Interviewer: The target is a 3-hydroxyacyl-[acyl-carrier-protein] dehydratase from Bacillota: MGMENIDIKAILPHRYPFLLVDRIVEVKKNEYVKCLKNVSNNEPFFSGHFPEKSIFPGVLLIEALAQVTGIMYAYEPNEDTESLIGYLAGIKSMRFYRLITPGDQIILESTCKMTWDNIIEAEVTAYVGDELAAKGVIRVTKNDA

The starting design is a 77-residue minibinder: GPSIAELVADAMAAGAEFEIDLEEVDPDLNAMFARILDPDSDIVFDLEDPNGEKWILKIYWEGDKVKLRLYKKDDDH

The two are predicted to dock like this:
């Protein structure tokens, strides 16, 4: 199992500053994934969002959830996992319940609802502590159409 | 022009609701959502102003335009 030993950079091609997932907590291929992201004042996007008050952008939270979904899709438990670009292909629903700011640890979860061809549709959530920060349904594709 | 965050903050401070084309405020964000947001879907933000008043900011399709709407959340729901 060794979830703590999984190298995210072997699964996702994203690099600084676009890699938005810090650690995999649990992953089951095409079923479920749980990851975390620590939000710090040093994030590059805070200089523009916003100079007086750092707020983690909702669009980047959606992108983080897409990366998490991509991990669930790309992970291979018994082999070297191939790197896979997971592109956000669609938003079926998304609701944001609170702001995310520096010092927050985001728990990012994705549960597979359906797969077809090169697409995975997943129910996604983001939590800070016990507080639901975001919830939705997104589609992620392994191909850039 | 002001950012979405500035528009929302100013409107909530004034107690004012609005509905505008996202393209007029943030053309890059508009282009992204026009590509990935399903026609029958929306993105919803639950917000609270400093006085404790609750608001909804919504991004959604109306016809062939992606809209940005801010309105007060009804307490009776």
């Amino acid at each position: 199992m060794g979830m703590e030993n999984i190298d995210i950079k072997a699964i996702l091609p994203h690099r600084y500053p676009f890699l938005l997932v810090d650690r995999i907590v649990e992953v089951k291929k095409n079923e479920y994934v749980k990851c975390l992201k620590n939000v710090s004042n040093n994030e590059p996007f805070f200089s523009g969002h916003f100079p007086e008050k750092s707020i983690f952008p909702g669009v980047l939270l959606i992108e983080a959830l897409a990366q998490v979904t991509g991990i669930m899709y790309a992970y291979e438990p018994n082999e070297d996992t191939e790197s896979l670009i997971g592109y956000l292909a669609g938003i079926k629903s998304m609701r944001f319940y609170r702001l995310i700011t520096p010092g927050d640890q985001i728990i990012l979860e994705s549960t597979c609802k359906m797969t077809w061809d090169n697409i995975i549709e997943a129910e996604v959530t983001a939590y800070v502590g016990d507080e639901l920060a975001a919830k939705g349904v997104i589609r992620v594709t392994k191909n850039d159409a | 022009g002001p950012s979405i965050a500035e528009l929302v903050a100013d409107a909530m401070a004034a107690g004012a609701e609005f509905e505008i084309d996202l393209e007029e405020v943030d053309p890059d964000l508009n282009a992204m959502f026009a590509r990935i947001l399903d026609p029958d879907s929306d993105i919803v933000f639950d917000l609270e102003d400093p006085n404790g008043e609750k608001w909804i900011l919504k991004i959604y399709w109306e016809g062939d335009k992606v809209k940005l709407r801010l309105y007060k959340k009804d307490d009776d729901h």

How does it sit?

Designer: Every structure and binding outcome here is predicted, not measured. The binder's second strand pairs with the target's strand at M94 and F96. Its second helix and the following loop cover target V59 and L88 to K92. Binder D38 and D46 form salt bridges with target R139 and R95, respectively.

Interviewer: Take L29I+V44I. Binder L29 grazes target V59, while V44 makes backbone hydrogen bonds to target M94 and F96 and leans on R95. What do these mutations do to the interaction?

Designer: Nothing notable; it is predicted to hold, so the starting design remains the incumbent. The pose shifts, but both isoleucines keep the old contacts.

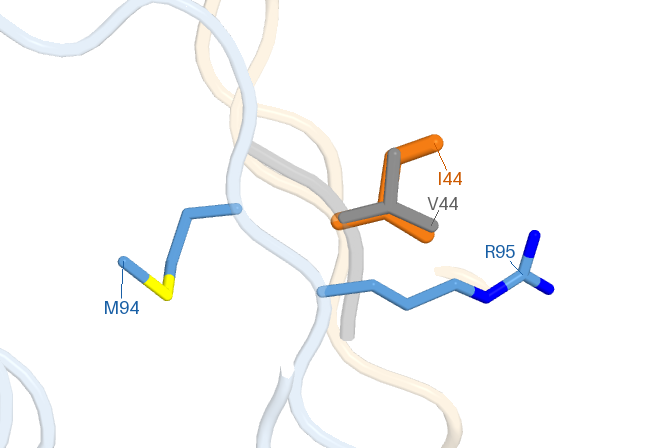
V44I beside target M94 and R95, with the old side chain gray, the new one orange and target residues blue. Each close-up shows one of several predicted models, with close polar atoms joined by dashes; the text follows the consensus of the predictions, so the two can differ.

Interviewer: In I36V+D42E, I36 rests against target L88, A89 and I91, hydrogen-bonding to the I91 backbone, and D42 brushes target S93 and M94. Is this candidate a stronger binder?

Designer: Yes, much stronger in the prediction, and it becomes the incumbent. The pose shifts, yet both residues keep the same partners, so the contacts don't explain the gain.

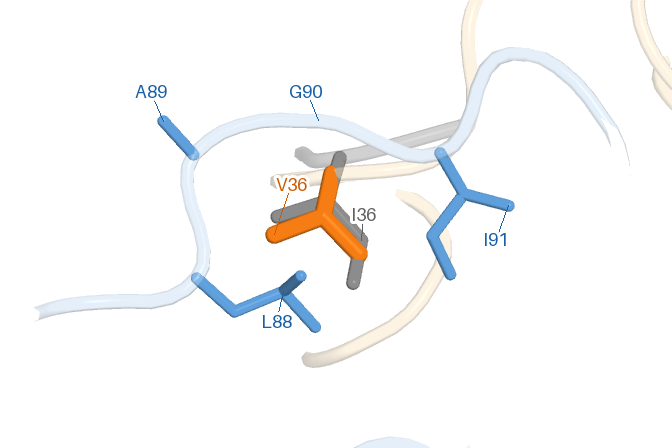
I36V with target L88, A89, G90 and I91.

Interviewer: F45 lies against target F96, and I56 skims target R95. Is F45E+I56K tolerated?

Designer: No, predicted affinity falls sharply, and no reliable pose emerges. Glutamate probably suits the aromatic neighbor poorly, and lysine could repel the arginine.

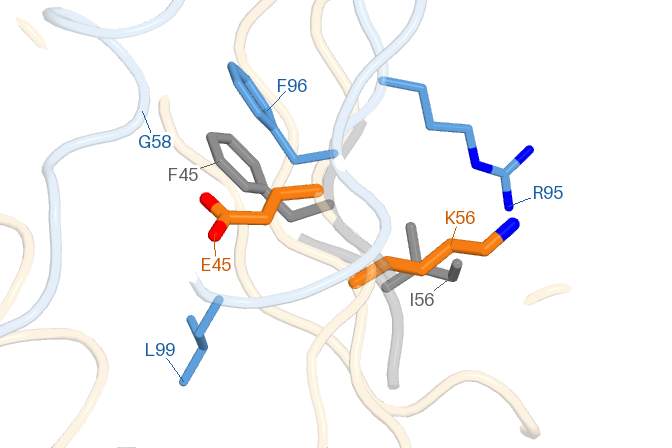
F45E+I56K near target G58, R95, F96 and L99.

Interviewer: A5 touches target F50, and I43 nestles among target I91, M94 and F96. After A5K+I43T, is binding more or less avid?

Designer: Less avid, the model suggests. K5 adds target H49 and S41 gains a hydrogen bond to the target's I91 backbone, but T43 loses I91. A smaller, polar residue may fill that hydrophobic patch poorly.

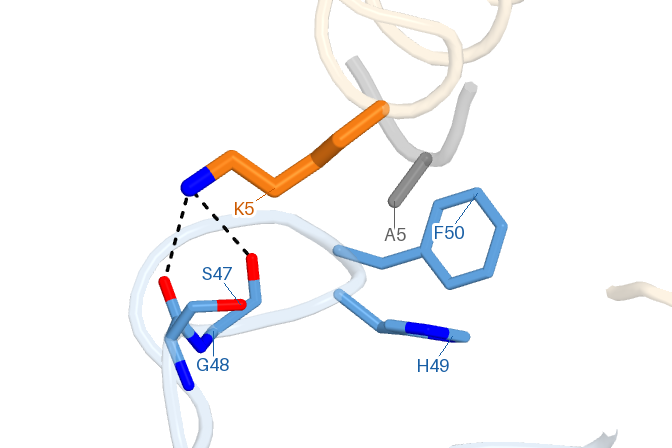
A5K beside target H49 and F50.

Interviewer: L37 contacts target I91. D46, besides its salt bridge, bonds to the target's F96 backbone and touches Y97. What does L37R+D46E do?

Designer: It greatly loosens the predicted interaction, leaving no trustworthy pose. Arginine puts charge against a hydrophobic residue, and the longer glutamate may misplace the salt bridge. Either could be responsible.

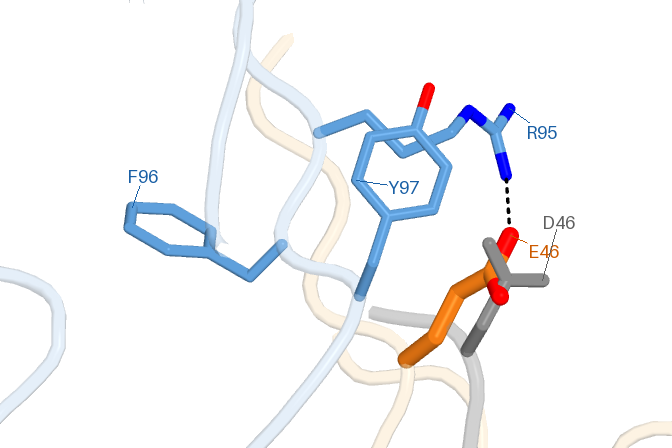
D46E with target R95, F96 and Y97.

Interviewer: S41 touches target K92 and hydrogen-bonds to its backbone, V44 pairs with the target strand, and F45 meets target F96. Does S41G+V44I+F45Y bind more strongly?

Designer: Yes, it is predicted to, and all three mutations join the incumbent. G41 gives up the hydrogen bond, while I44 and Y45 keep their partners. D38 now nestles against target I91 and K92, and E42 gains a backbone bond to target M94. Glycine may let the loop settle closer, though nothing isolates it.

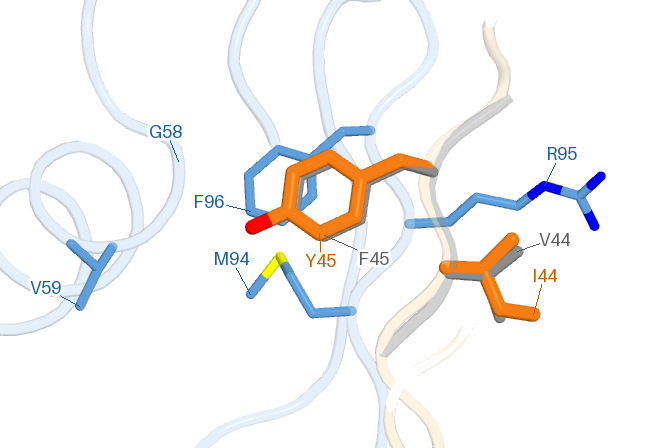
V44I+F45Y with target V59, M94, R95 and F96.

Interviewer: R35 grazes target L88, G41 grazes target K92, and D46 bridges to target R95. Is R35V+G41Y+D46W tolerated?

Designer: No, the expected loss of affinity is large, with no dependable pose. Tryptophan cannot make the salt bridge, and tyrosine may crowd the loop.

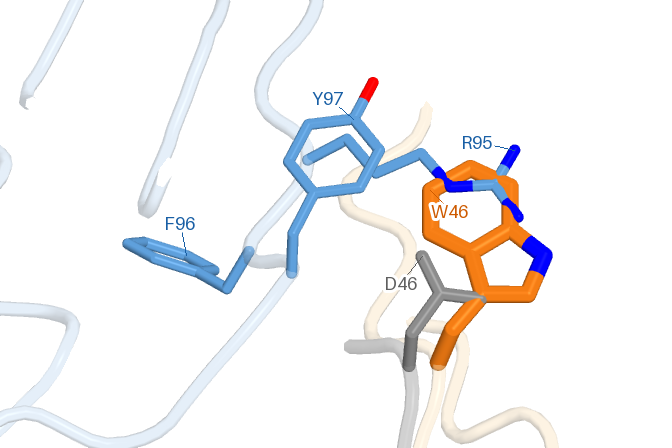
D46W, laid onto the incumbent's pose, near target R95, F96 and Y97.

Interviewer: S3 has no steady partner, M32 meets target V59, and L37 meets target I91. Is S3V+M32I+L37Q more or less avid?

Designer: Far less, by prediction. V3 stays unengaged, I32 loses V59, Q37 only brushes I91, and D38 no longer packs against I91. P2 picks up target F50, but that apparently cannot offset the thinner hydrophobic cover.

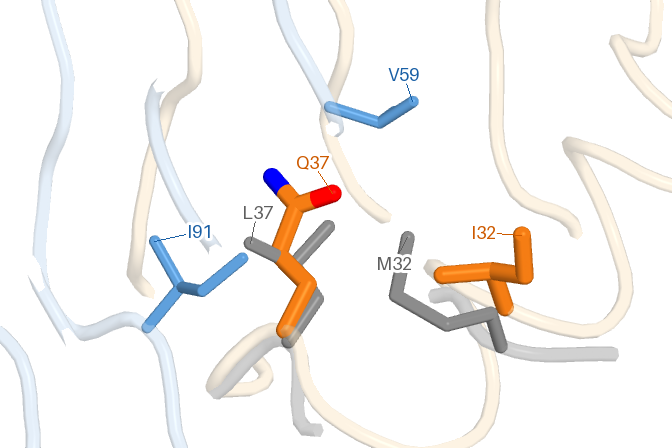
L37Q+M32I with target V59 and I91.

Interviewer: A5 touches target F50, F33 touches target I91, and V36 covers target L88, A89 and I91. What does A5H+F33L+V36I do?

Designer: The modelled interaction holds about level, and the incumbent stays. H5 and I36 keep their contacts, although L33 draws back from I91 and M32 loses target V59. Isoleucine looks acceptable at 36, so valine alone cannot safely be credited with the earlier gain.

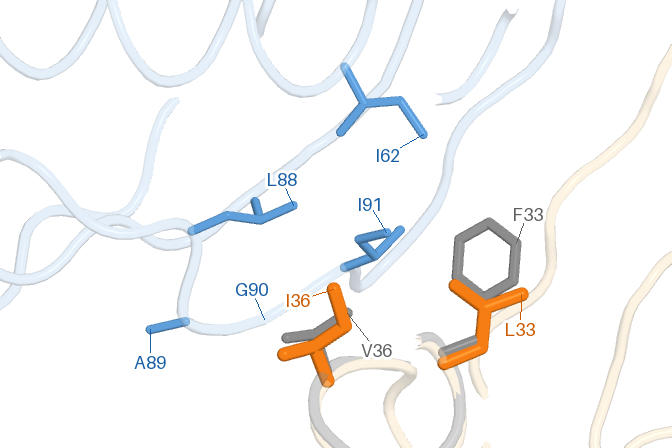
V36I+F33L near target I62, L88, A89 and I91.

Interviewer: G41 skims target K92, and Y45 lies against target F96. Is the double reversion G41S+Y45F a stronger binder?

Designer: No, it is computed to be weaker, even though S41 recovers its hydrogen bond to K92 and F45 still meets F96. Since I44 remains, this points to G41, Y45 or both as the useful part of that earlier trio.

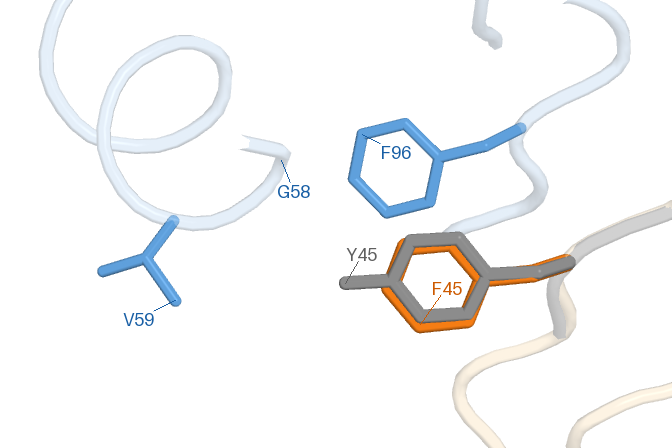
Y45F near target G58, V59 and F96.

Interviewer: L29 brushes target V59, G41 brushes target K92, and E42 bonds to the target's M94 backbone. Is L29M+G41D+E42R tolerated?

Designer: No, predicted affinity drops steeply and the pose becomes uncertain. The loop may need glycine's flexibility, or arginine may be unwelcome near the target's basic K92 and R95.

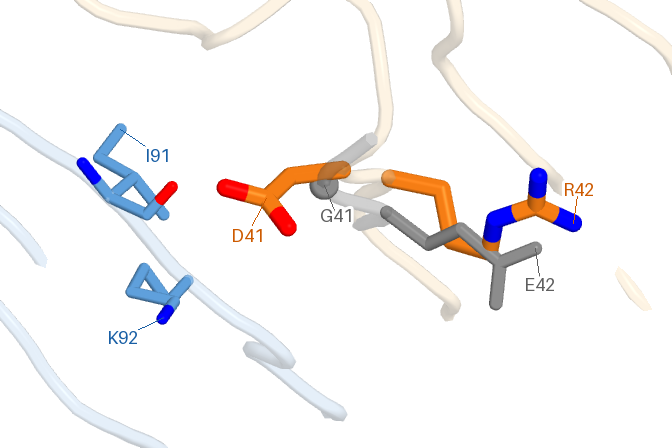
E42R+G41D near target I91 and K92.

Interviewer: A5 meets target F50, and I43 meets target I91, M94 and F96. How avidly does A5F+I43A bind?

Designer: Much less avidly, the prediction says. F5 has no lasting contact, and A43 retains only a faint touch on M94. Alanine probably leaves a gap, echoing the threonine candidate, though both also change position 5.

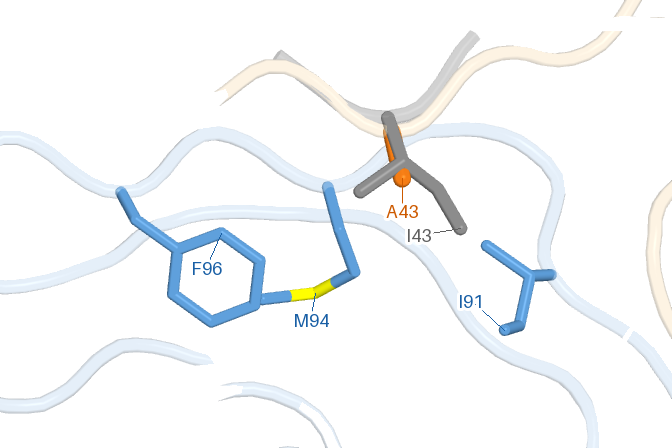
I43A with target I91, M94 and F96.

Interviewer: F33 rests on target I91, E42 pairs with target M94, and I43 fills that same hydrophobic patch. What does F33Y+E42S+I43M do?

Designer: It loosens the predicted interaction. Y33 and S42 preserve their contacts, while M43 trades target M94 for I62. Isoleucine's branched shape may fit better, but the other mutations could contribute.

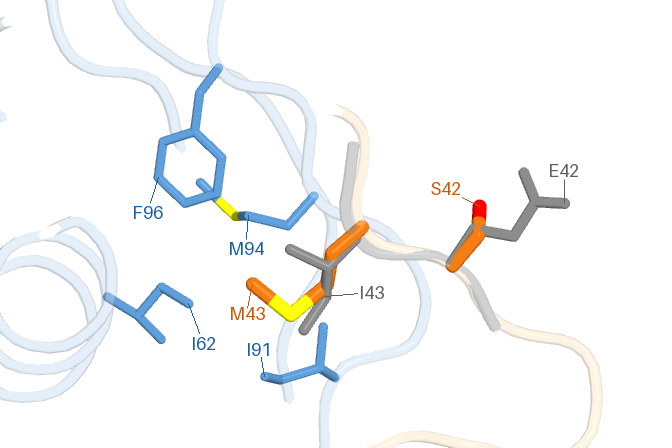
I43M+E42S with target I62, I91, M94 and F96.

Interviewer: F33, V36 and L37 all contact target I91. Is F33P+V36I+L37Y stronger than the incumbent?

Designer: No, it is modelled as far weaker, without a convincing pose. I36 has been accommodated before, so suspicion falls on proline disrupting the helix or tyrosine crowding the interface.

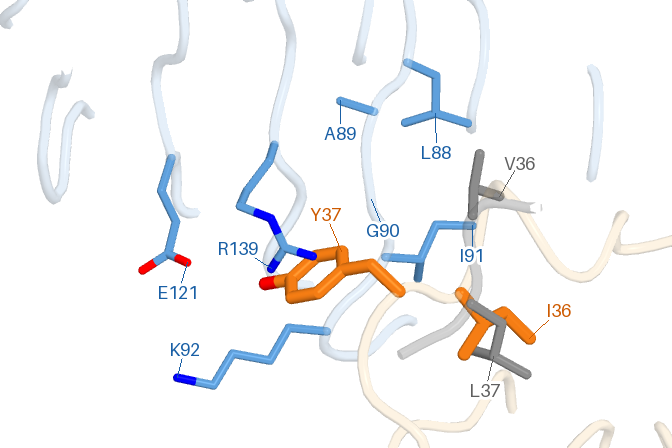
L37Y+V36I, laid onto the incumbent's pose, near target L88, I91, K92 and R139.

Interviewer: D38 bonds to the target's I91 backbone, touches I91 and K92, and bridges to R139. D74 has no stable partner. Is D38E+D74G tolerated?

Designer: Yes, with predicted affinity about unchanged, so the incumbent stands. E38 keeps everything and also lies against R139, while G74 remains unengaged. Either acid seems to serve.

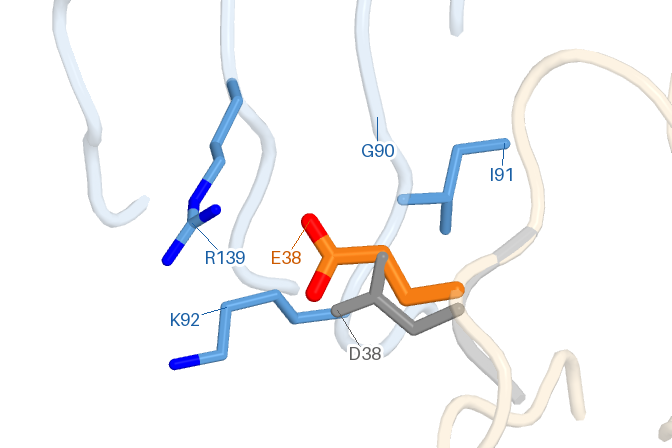
D38E with target I91, K92 and R139.

Interviewer: S3M+D38W changes that same acid, plus the unengaged S3. More or less avid?

Designer: Less avid, as modelled. M3 finds no partner. W38 keeps the backbone bond and touches target I91, K92 and R139, but the salt bridge is gone. Compared with glutamate, that suggests charge matters more than bulk.

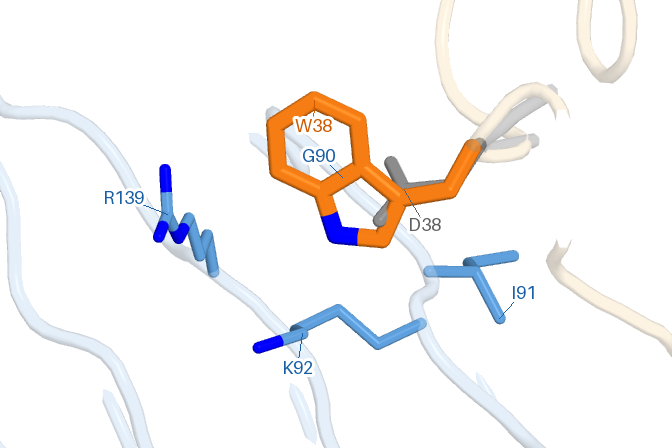
D38W with target I91, K92 and R139.

Interviewer: M32 meets target V59, R35 skims target L88, and E42 pairs with target M94. What does M32R+R35F+E42Q do?

Designer: The interaction is predicted to weaken. Q42 keeps the backbone bond, but neither R32 nor F35 holds a contact. Arginine is probably a poor partner for valine, and losing the acid at 42 may also count.

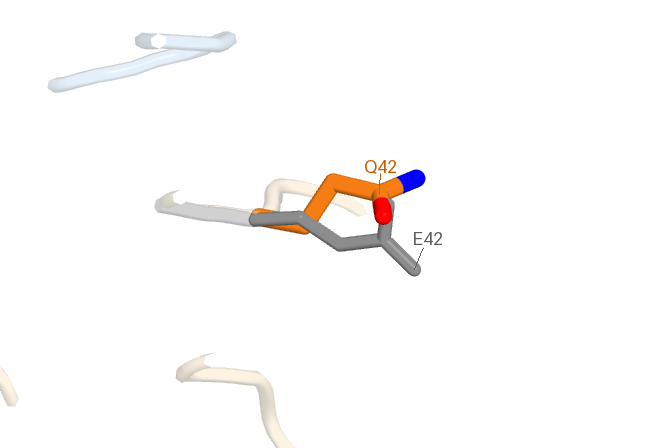
E42Q, with no target residue close enough to be drawn.

Interviewer: M32 and L37 cover target V59 and I91, respectively. Is M32G+L37T a stronger binder?

Designer: No, it is expected to be much weaker. G32 loses V59 and T37 scarcely reaches I91. F33 also loses I91, and V36 loses target L88 and A89. With smaller side chains and a helix-destabilizing glycine, the helix seems to peel away.

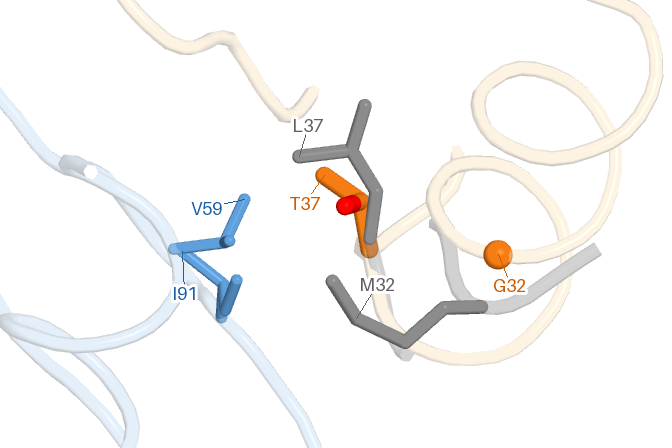
L37T+M32G with target V59 and I91.

Interviewer: F33 lies against target I91, and I56 grazes target R95. Is F33R+I56N tolerated?

Designer: No, computed affinity declines. N56 still grazes R95, but R33 leaves I91 and only brushes target V59 and I62. Charge likely suits those hydrophobic surroundings poorly.

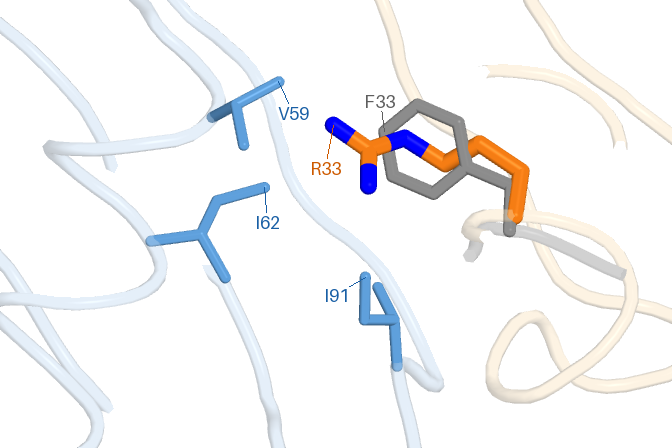
F33R near target V59, I62 and I91.

Interviewer: Which design comes out best overall?

Designer: The one carrying I36V+S41G+D42E+V44I+F45Y, with a confidently modelled interface and far better predicted binding than the start: GPSIAELVADAMAAGAEFEIDLEEVDPDLNAMFARVLDPDGEIIYDLEDPNGEKWILKIYWEGDKVKLRLYKKDDDH

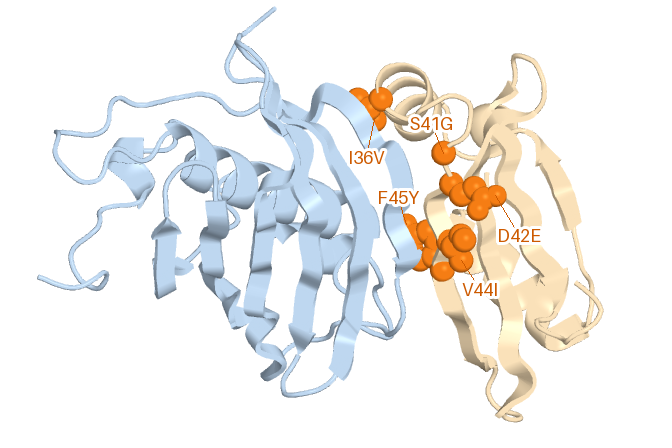
The final complex, with the target pale blue, the binder pale orange and side chains that differ from the start as orange spheres.

Interviewer: What does this target want from a binder?

Designer: The predictions favor backbone pairing from binder positions 36 and 38 to target I91, and from 42, 44 and 46 to target M94 and F96. They favor hydrophobic cover around target V59, I91, M94 and F96: methionine at 32, phenylalanine or perhaps leucine at 33, valine or isoleucine at 36 and 44, leucine at 37 and isoleucine at 43. Glycine at 41 with tyrosine at 45 is the preferred combination, and the best design has glutamate at 42.

They also favor an acid at 38 for target R139 and aspartate at 46 for target R95. Candidates that put charged, polar or much smaller residues at 32, 37 or 43, arginine or proline at 33, or a side chain at 41 fare worse, although mutations always come in groups, so individual preferences remain inferences.